Interviewer: How does an antibody grip a surface that mixes exposed aromatic rings with charged side chains? That is the problem at this site on a DUF7683 domain-containing protein from Gammaproteobacteria.

The target sequence is: MTHVIYAFDRSTEALIFEVPISAENIEQLRVIMKWNDAEDELYGYDLDFQQLAQLETLTGKYFYDPQYDYQLASYGN

The starting antibody Fv is: VH: EVQLQESGPSLVKPSQTLSLTCSVTGDSLSDVYWSWIRKFPGNKLEYMGYIIDSGITQYHPSLKSRISITRDTSKNQHYLQLSSVTTEDTATYYCANSPPFYWGEGTLVTVSA VL: DIVLTQSPATLSVTPGDSVSLSCRASQSVDYDLHWYQQKSHESPRLLIKYADFLESGIPSRFSGSGSGTDFTLSINSVETEDFGMYFCQQGLSPHKTFGGGTKLEIK

A model of the two together, with the target as the first chain:
């Protein structure tokens, strides 16, 4: 299972950048997303401000900007 | 560990272009924003702008006509050009990646005749 | 532009004192307010992000609070390494702005 944060421009809806989440961070990612079941990890999610702040701490990157909308995407394999 | 180092002239004449290089070493793969910040005499900080690897930039509106930030991903460097400088551009210039996690040491640039 | 006003401009304390530093925004920045420390001859470092999230590696004696327009950085039992400048910053892009700073100095 691969997880990636996507940043989209609010006005154009264009994908601007992506932030991969390393597999070793999966345990804390589950806490941040409040996932209870394995199937929760199969969906895409819009991310709110609280989740974005926690994801910055988890990844060690600063990527939040009010001009973007953020989604967490999950891929099998 | 990530390290950032500014380089370029410490003295620039009025009306010239200020040009600085930021060299990033260590683990740089994690960062999104490649930015420049300056600190004026009197402890005033100004966020100048950033570039991301795709080439998209954002600049402080007051600098938009004079500033250019560019990046060479193969060298892991990003660059500042500030045209038509005046003595009011005298400041310590910092580069940063994914602000504000990692700041360079800063370099004082003086604009003087 | 969003103006950030920090007070006091200078705060003189002895090690062991607990202190609070204020940052006030000219308009609401919700929780998008960050605190930095800059010691003499060093670059700024992030202490607190998004009003109250303590950055990794920062001692737990630092804490942040507030939302909207009124924000506080608190240091419980100041240590000698804490003396220096403290800046707040609002994160609205592209118009990010910094406060004027508070100097924390030894009495």
């Amino acid at each position: 299972m691969t997880h990636v944060i996507y940043a989209f421009d609010r006005s154009t809806e264009a994908l601007i950048f992506e932030v991969p989440i390393s597999a070793e961070n999966i345990e804390q990612l589950r806490v941040i997303m409040k996932w209870n079941d394995a199937e929760d990890e199969l969906y895409g999610y819009d991310l709110d401000f609280q989740q974005l702040a926690q994801l910055e701490t988890l990844t060690g990157k600063y990527f939040y900007d009010p001009q973007y909308d953020y989604q967490l995407a999950s891929y099998g394999n | 560990e990530v390290q950032l180092q500014e380089s370029g002239p410490s003295l620039v004449k009025p009306s010239q272009t200020l040009s600085l290089t930021c060299s990033v070493t260590g683990d740089s793969l994690s960062d999104v924003y490649w930015s420049w910040i300056r600190k004026f005499p009197g402890n005033k900080l100004e966020y100048m702008g950033y570039i991301i690897d795709s080439g998209i930039t954002q600049y402080h509106p007051s600098l938009k006509s004079r500033i250019s930030i560019t990046r060479d991903t193969s060298k892991n460097q990003h660059y500042l050009q500030l045209s038509s400088v005046t003595t009011e551009d005298t400041a310590t210039y910092y580069c940063a990646n994914s602000p504000p996690f990692y700041w360079g040491e800063g370099t004082l640039v003086t604009v003087s005749a | 532009d969003i103006v950030l006003t920090q007070s006091p401009a200078t705060l003189s304390v002895t090690p062991g004192d607990s202190v609070s530093l204020s940052c006030r925004a000219s308009q609401s920045v919700d929780y998008d307010l960050h605190w930095y420390q800059q010691k003499s001859h060093e670059s700024p470092r992030l202490l607190i992000k998004y009003a109250d999230f303590l950055e990794s590696g920062i001692p737990s004696r630092f804490s942040g609070s507030g939302s909207g327009t009124d924000f506080t950085l608190s240091i419980n039992s100041v240590e000698t390494e804490d003396f220096g400048m403290y800046f707040c910053q609002q994160g609205l892009s592209p118009h990010k702005t910094f406060g004027g700073g508070t100097k924390l100095e030894i009495k």

Designer: It has to cover the greasy patches while leaving polar groups with partners. All structures and outcomes here are computed, and none is measured. Numbering runs sequentially along each chain; binder residues carry VH or VL, and the others are the target's.

Interviewer: VH Ser98 packs against Tyr62, and VH Pro99 grazes it. Do VH S98Y and P99T strengthen binding?

Designer: No, predicted binding weakens, and no reliable pose emerges. The loop may be crowded or reshaped, but either swap could be responsible.

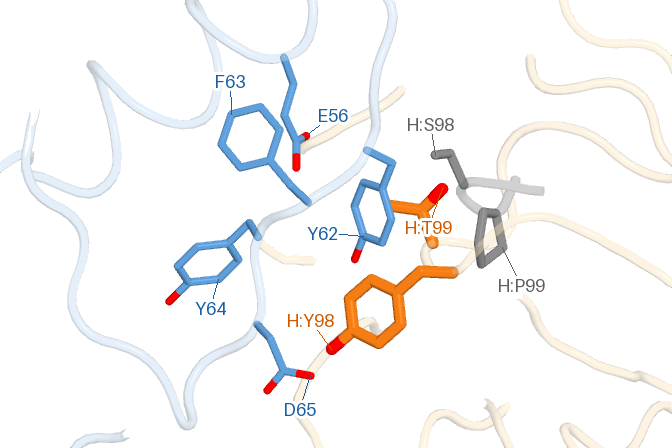
VH S98Y and P99T overlaid on the earlier pose near Glu56 and Tyr62, with old side chains gray, new ones orange and target residues blue. The close-ups each come from a single predicted structure, whose polar contacts are dashed; the text goes by what most predictions agree on, which may be fewer bonds.

Interviewer: VH Val32 contacts Phe17 and Phe63. VL Lys49 forms a salt bridge with Glu56 and hydrogen-bonds to Thr57 and the Ala53 backbone. Which way does binding move with VH V32A and VL K49P?

Designer: Downward, in the prediction, with the pose left uncertain. Alanine offers less nonpolar surface and proline cannot make lysine's bonds, so both may cost something.

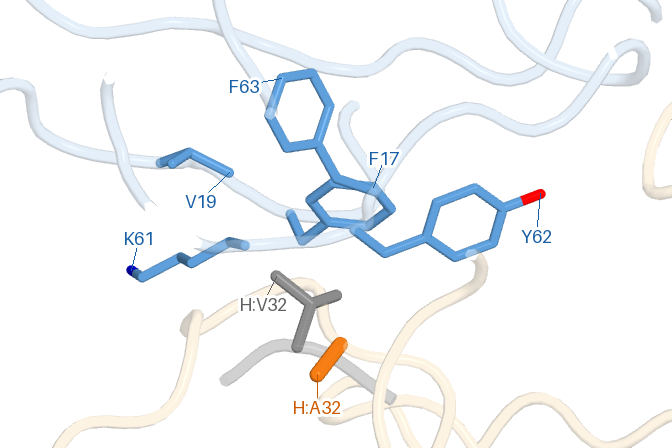
VH V32A overlaid on the earlier pose near Phe17 and Phe63.

Interviewer: VL Leu92 rests on Pro66, while VL Ser93 has no steady contact. Would VL L92I with S93T hold more firmly?

Designer: No, the predicted hold is similar. VL Ile92 only brushes Pro66 and VL Thr93 stays free, while VH Tyr102 and VL Glu55 gain hydrogen bonds to Tyr62, perhaps compensating.

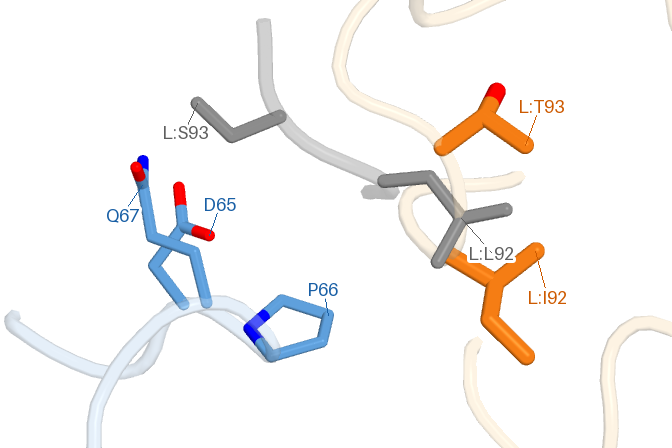
VL L92I and S93T beside Asp65, Pro66 and Gln67.

Interviewer: VL Tyr50 packs against Phe49, Ala53, Glu56 and Tyr64, and hydrogen-bonds to Glu56. Is the VL Y50N variant predicted to bind more strongly?

Designer: No, it appears weaker, without a dependable pose. Asparagine is probably too short and polar to replace a ring spanning that patch.

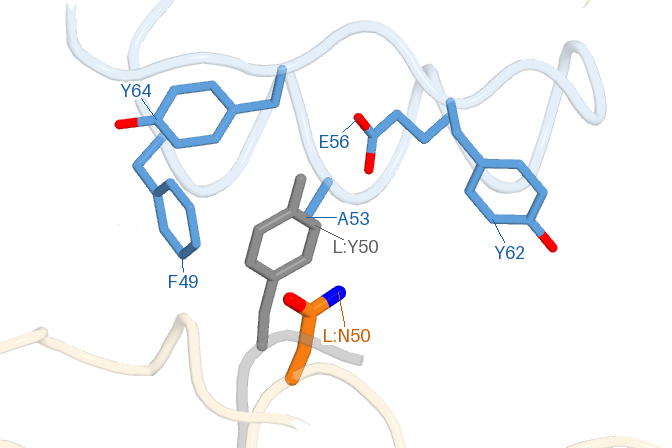
VL Y50N near Phe49, Ala53, Glu56 and Tyr64.

Interviewer: VH Leu29 makes no lasting target contact. Would VH L29M bind less well than the parent sequence?

Designer: No, about as well, by prediction. Methionine also stays off the target, though VH Tyr33 picks up Tyr68. The parent sequence remains the starting one.

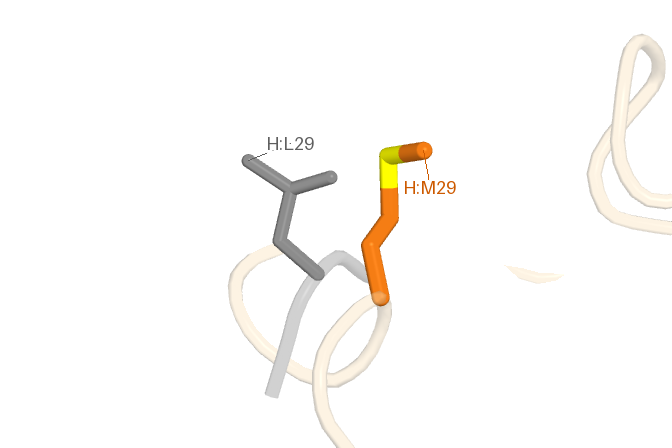
VH L29M, with the old binder overlaid on the new pose and no target residue close enough to draw.

Interviewer: VH Val32 sits on Phe17 and Phe63, and VH Phe101 on Tyr62. Do VH V32I and F101A strengthen the hold?

Designer: Yes, predicted binding improves, and both carry forward. VH Ile32 also reaches Val19, VH Ala101 still meets Tyr62, and VL Glu55 gains a hydrogen bond to Tyr62. Fuller nonpolar packing may help, but neither swap is isolated.

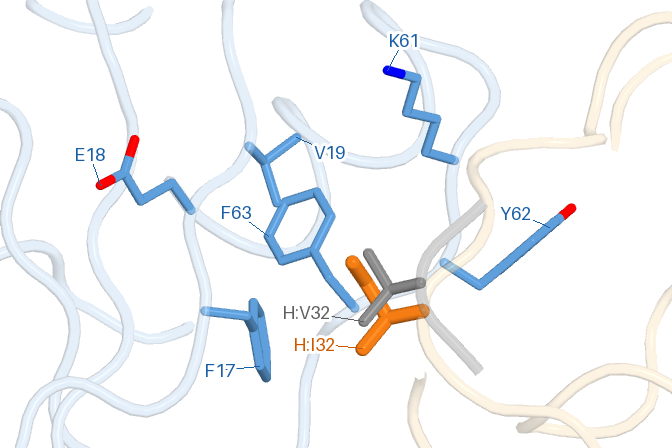
VH V32I among Phe17, Val19 and Phe63.

Interviewer: VL Asp30 has no steady partner on the target. Where does VL D30E take binding?

Designer: Nowhere; the prediction stays flat. Glutamate keeps the charge and likewise finds no partner.

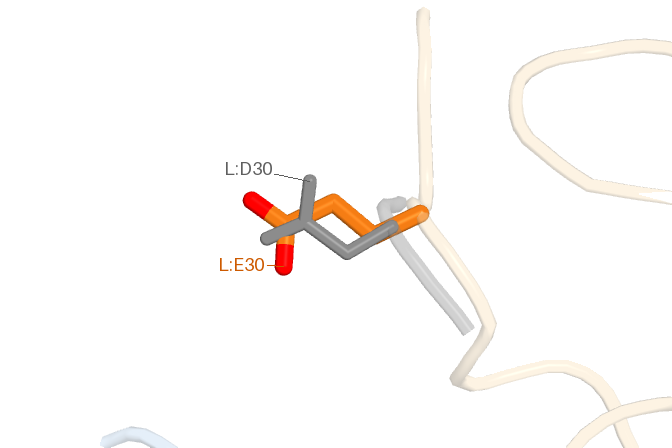
VL D30E, with no target residue close enough to draw.

Interviewer: VL Phe53 lies against Ala53 of the target. Would VL F53I give a firmer grip?

Designer: No, the modelled grip is much the same. Isoleucine only skims Ala53, suggesting that this contact contributes little.

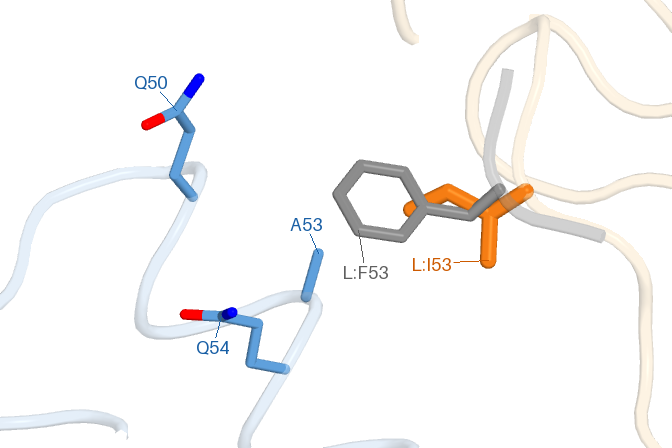
VL F53I near target Gln50, Ala53 and Gln54.

Interviewer: VH Tyr33 packs against Phe17, Tyr62 and Phe63, and hydrogen-bonds to the Phe63 backbone. Is VH Y33F predicted to bind more strongly?

Designer: Yes, it appears stronger and becomes the parent sequence. The ring keeps Phe17 and Phe63, trades Tyr62 for Tyr68, and loses the hydrogen bond. Burying a hydroxyl costs its bonds to water, so plain phenylalanine may suit this aromatic cluster better.

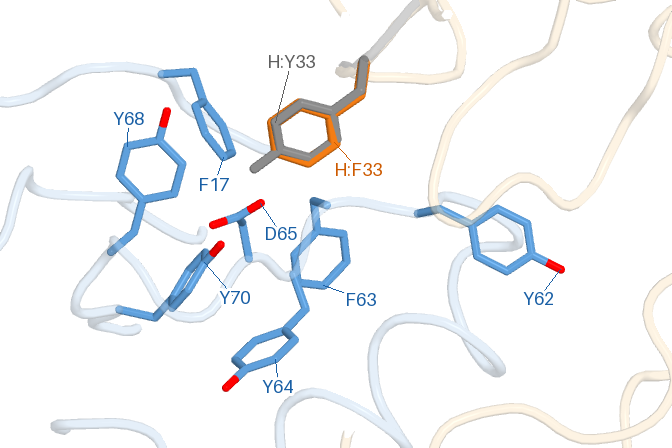
VH Y33F among Phe17, Tyr62, Phe63 and Tyr68.

Interviewer: VH Ile52 brushes Ile16 and Phe17, and VH Ser98 now only grazes Tyr62. Would VH I52T with S98G bind less well?

Designer: Yes, less well, as modelled. VH Thr52 loses those contacts, while VH Gly98 still grazes Tyr62. Lost nonpolar cover or a floppier loop could explain it.

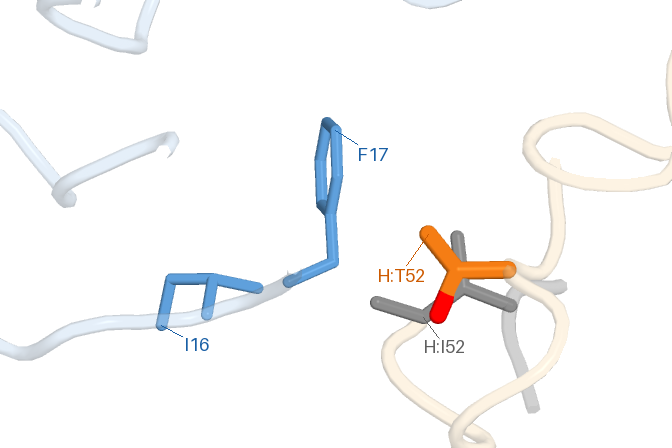
VH I52T near Ile16 and Phe17.

Interviewer: VH Pro99 and VH Ala101 both pack against Tyr62. Do VH P99E and A101F strengthen binding?

Designer: No, predicted binding is far weaker, with no trustworthy pose. The starting design accommodates VH Phe101, so I suspect the glutamate, which may bring negative charge near Glu56. The pairing leaves that unproven.

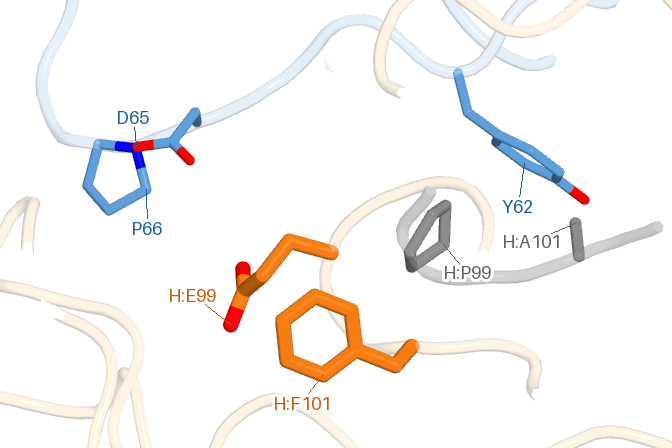
VH P99E and A101F near Tyr62, Asp65 and Pro66.

Interviewer: VL Gly91 hardly reaches Pro66. Which direction does binding move with VL G91I?

Designer: Upward, by prediction, so the swap is kept. Isoleucine packs against Tyr64 and Pro66, probably filling space that glycine leaves empty. VL Asp32 also gains Pro66 packing and a hydrogen bond to Tyr64, and VH Tyr50 gains one to Tyr68.

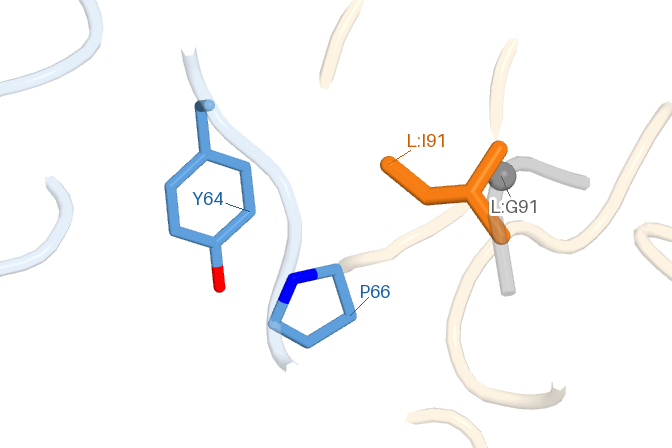
VL G91I beside Tyr64 and Pro66.

Interviewer: VH Asp53 has no steady contact, and VL Lys96 forms a salt bridge with Asp65. Would VH D53Y with VL K96R hold more firmly?

Designer: No, less firmly, in the model. Arginine preserves the bridge, and VH Tyr53 packs on Phe17 and hydrogen-bonds to the Glu18 backbone. However, VH Tyr102 loses its packing against Tyr62, which may offset those gains.

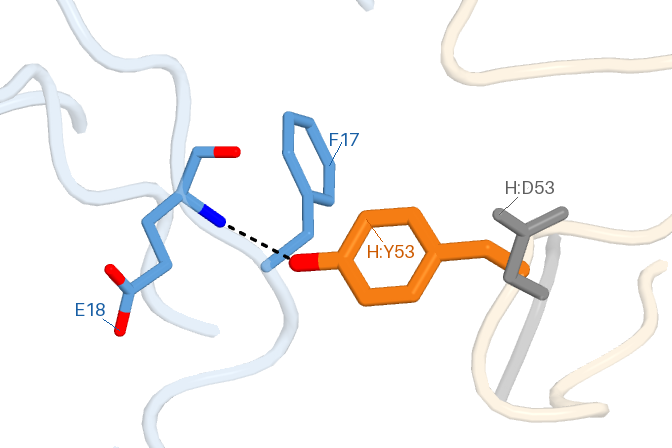
VH D53Y near Phe17 and Glu18.

Interviewer: VL Asp32 hydrogen-bonds to Tyr64 and touches Pro66; VL Tyr50 spans Phe49, Ala53, Glu56 and Tyr64. Is VL D32R with Y50N predicted to bind more strongly?

Designer: No, it appears weaker. VL Arg32 packs on Phe49 and Tyr64 and keeps the hydrogen bond, but VL Asn50 merely brushes Ala53. VH Phe33 gains Tyr64, while VH Tyr102 loses Tyr62. Removing VL Tyr50 is the likely cost, as it hurts alone too.

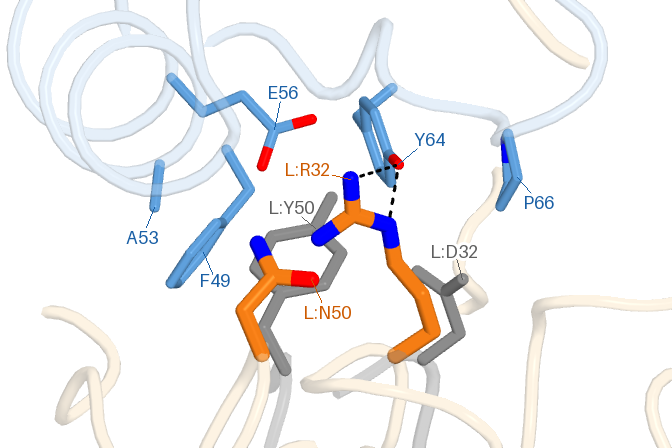
VL D32R and Y50N near Phe49, Ala53, Glu56, Tyr64 and Pro66.

Interviewer: Would VH D53Y alone, replacing that unengaged aspartate, bind less well than the parent sequence?

Designer: Yes, predicted binding falls, so this swap needs no help from VL K96R to do harm. The tyrosine again meets Phe17 and the Glu18 backbone, and VH Tyr102 again leaves Tyr62. The contacts don't fully explain the decline.

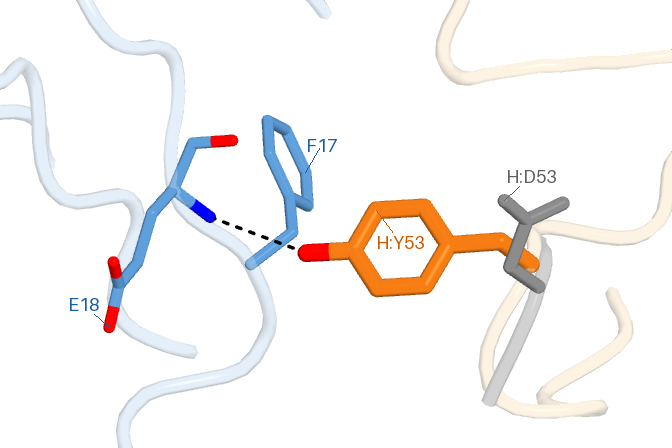
VH D53Y beside Phe17 and Glu18.

Interviewer: VH Ile56 packs against Ile16. Does VH I56V strengthen binding?

Designer: No, computed binding stays roughly level. Valine still reaches Ile16. VH Tyr102 loses Tyr62 here too, so that loss alone is a poor explanation for the earlier declines.

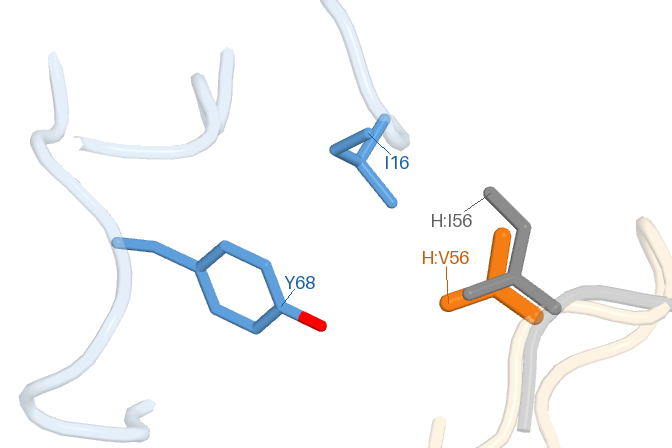
VH I56V near Ile16 and Tyr68.

Interviewer: VH Ile32 covers Phe17, Val19 and Phe63; VL Asp32 touches Pro66 and hydrogen-bonds to Tyr64. Which way do VH I32F and VL D32I move binding?

Designer: Downward, as predicted. VH Phe32 keeps Phe17 and Val19 but exchanges Phe63 for Glu18 and Lys61. VL Ile32 packs on Tyr64 and Pro66 without the hydrogen bond. VH Phe33 and VH Tyr50 pick up Asp65, while VL Ile91 loses Tyr64 and VH Tyr102 loses Tyr62. An oversized ring or the missing bond could be responsible.

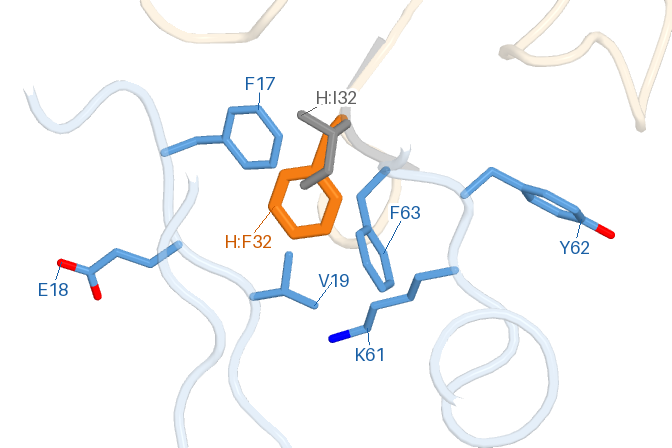
VH I32F near Phe17, Glu18, Val19, Lys61 and Phe63.

Interviewer: VH Pro99 packs against Tyr62, and VL Asp32 still engages Tyr64 and Pro66. Would VH P99Y with VL D32Y hold more firmly?

Designer: Yes, the predicted hold is firmer, and both are kept. VH Tyr99 packs on Tyr62 and Glu56, hydrogen-bonding to the latter. VL Tyr32 covers Phe49, Tyr64 and Pro66 and retains the Tyr64 hydrogen bond, though VL Ile91 loses Tyr64. VH Ser30 and VH Asp31 engage Lys61, and VH Ser98 bonds to the Tyr62 backbone. Tyrosine's ring and hydroxyl plausibly suit both mixed surfaces, but the credit cannot be divided.

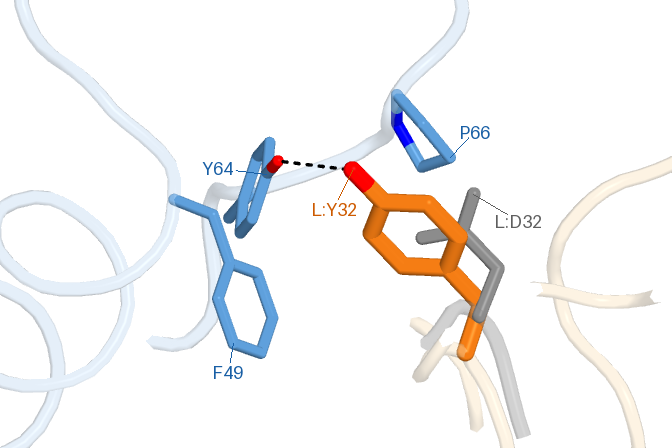
VL D32Y beside Phe49, Tyr64 and Pro66.

Interviewer: Which design is best overall?

Designer: That one, combining VH V32I, Y33F, P99Y and F101A with VL D32Y and G91I. It is predicted to bind far better than the start, with a confidently modelled interface.

Its sequence is: VH: EVQLQESGPSLVKPSQTLSLTCSVTGDSLSDIFWSWIRKFPGNKLEYMGYIIDSGITQYHPSLKSRISITRDTSKNQHYLQLSSVTTEDTATYYCANSYPAYWGEGTLVTVSA VL: DIVLTQSPATLSVTPGDSVSLSCRASQSVDYYLHWYQQKSHESPRLLIKYADFLESGIPSRFSGSGSGTDFTLSINSVETEDFGMYFCQQILSPHKTFGGGTKLEIK

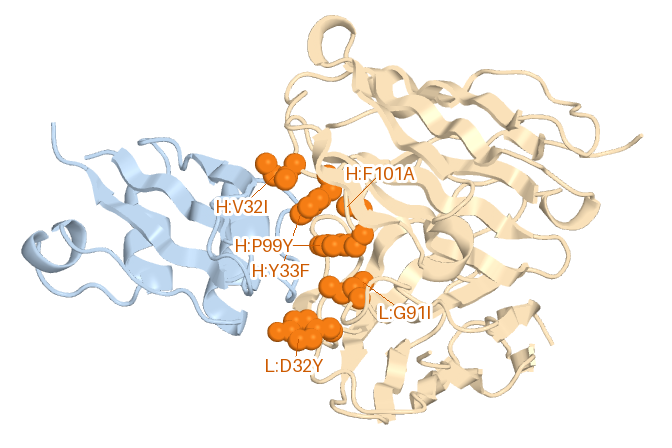
The final complex, with the target pale blue, the binder pale orange and side chains that differ from the start as orange spheres.

Interviewer: What does this target want from a binder?

Designer: The predictions favor nonpolar packing around Phe17 and Phe63, from a mid-sized aliphatic side chain at VH 32 and phenylalanine at VH 33, plus isoleucine at VL 91 against Pro66. Where rings and polar groups mingle, around Phe49, Glu56, Tyr62 and Tyr64, they favor tyrosine at VL 50 and, as a pair, at VL 32 and VH 99. The best design also keeps VL Lys49 and VL Lys96 opposite Glu56 and Asp65.

They argue against asparagine at VL 50 and tyrosine at VH 53, despite the latter's added contacts. More tentatively, since these come from paired swaps, avoid negative charge at VH 99, proline at VL 49, and much smaller or larger side chains at VH 32.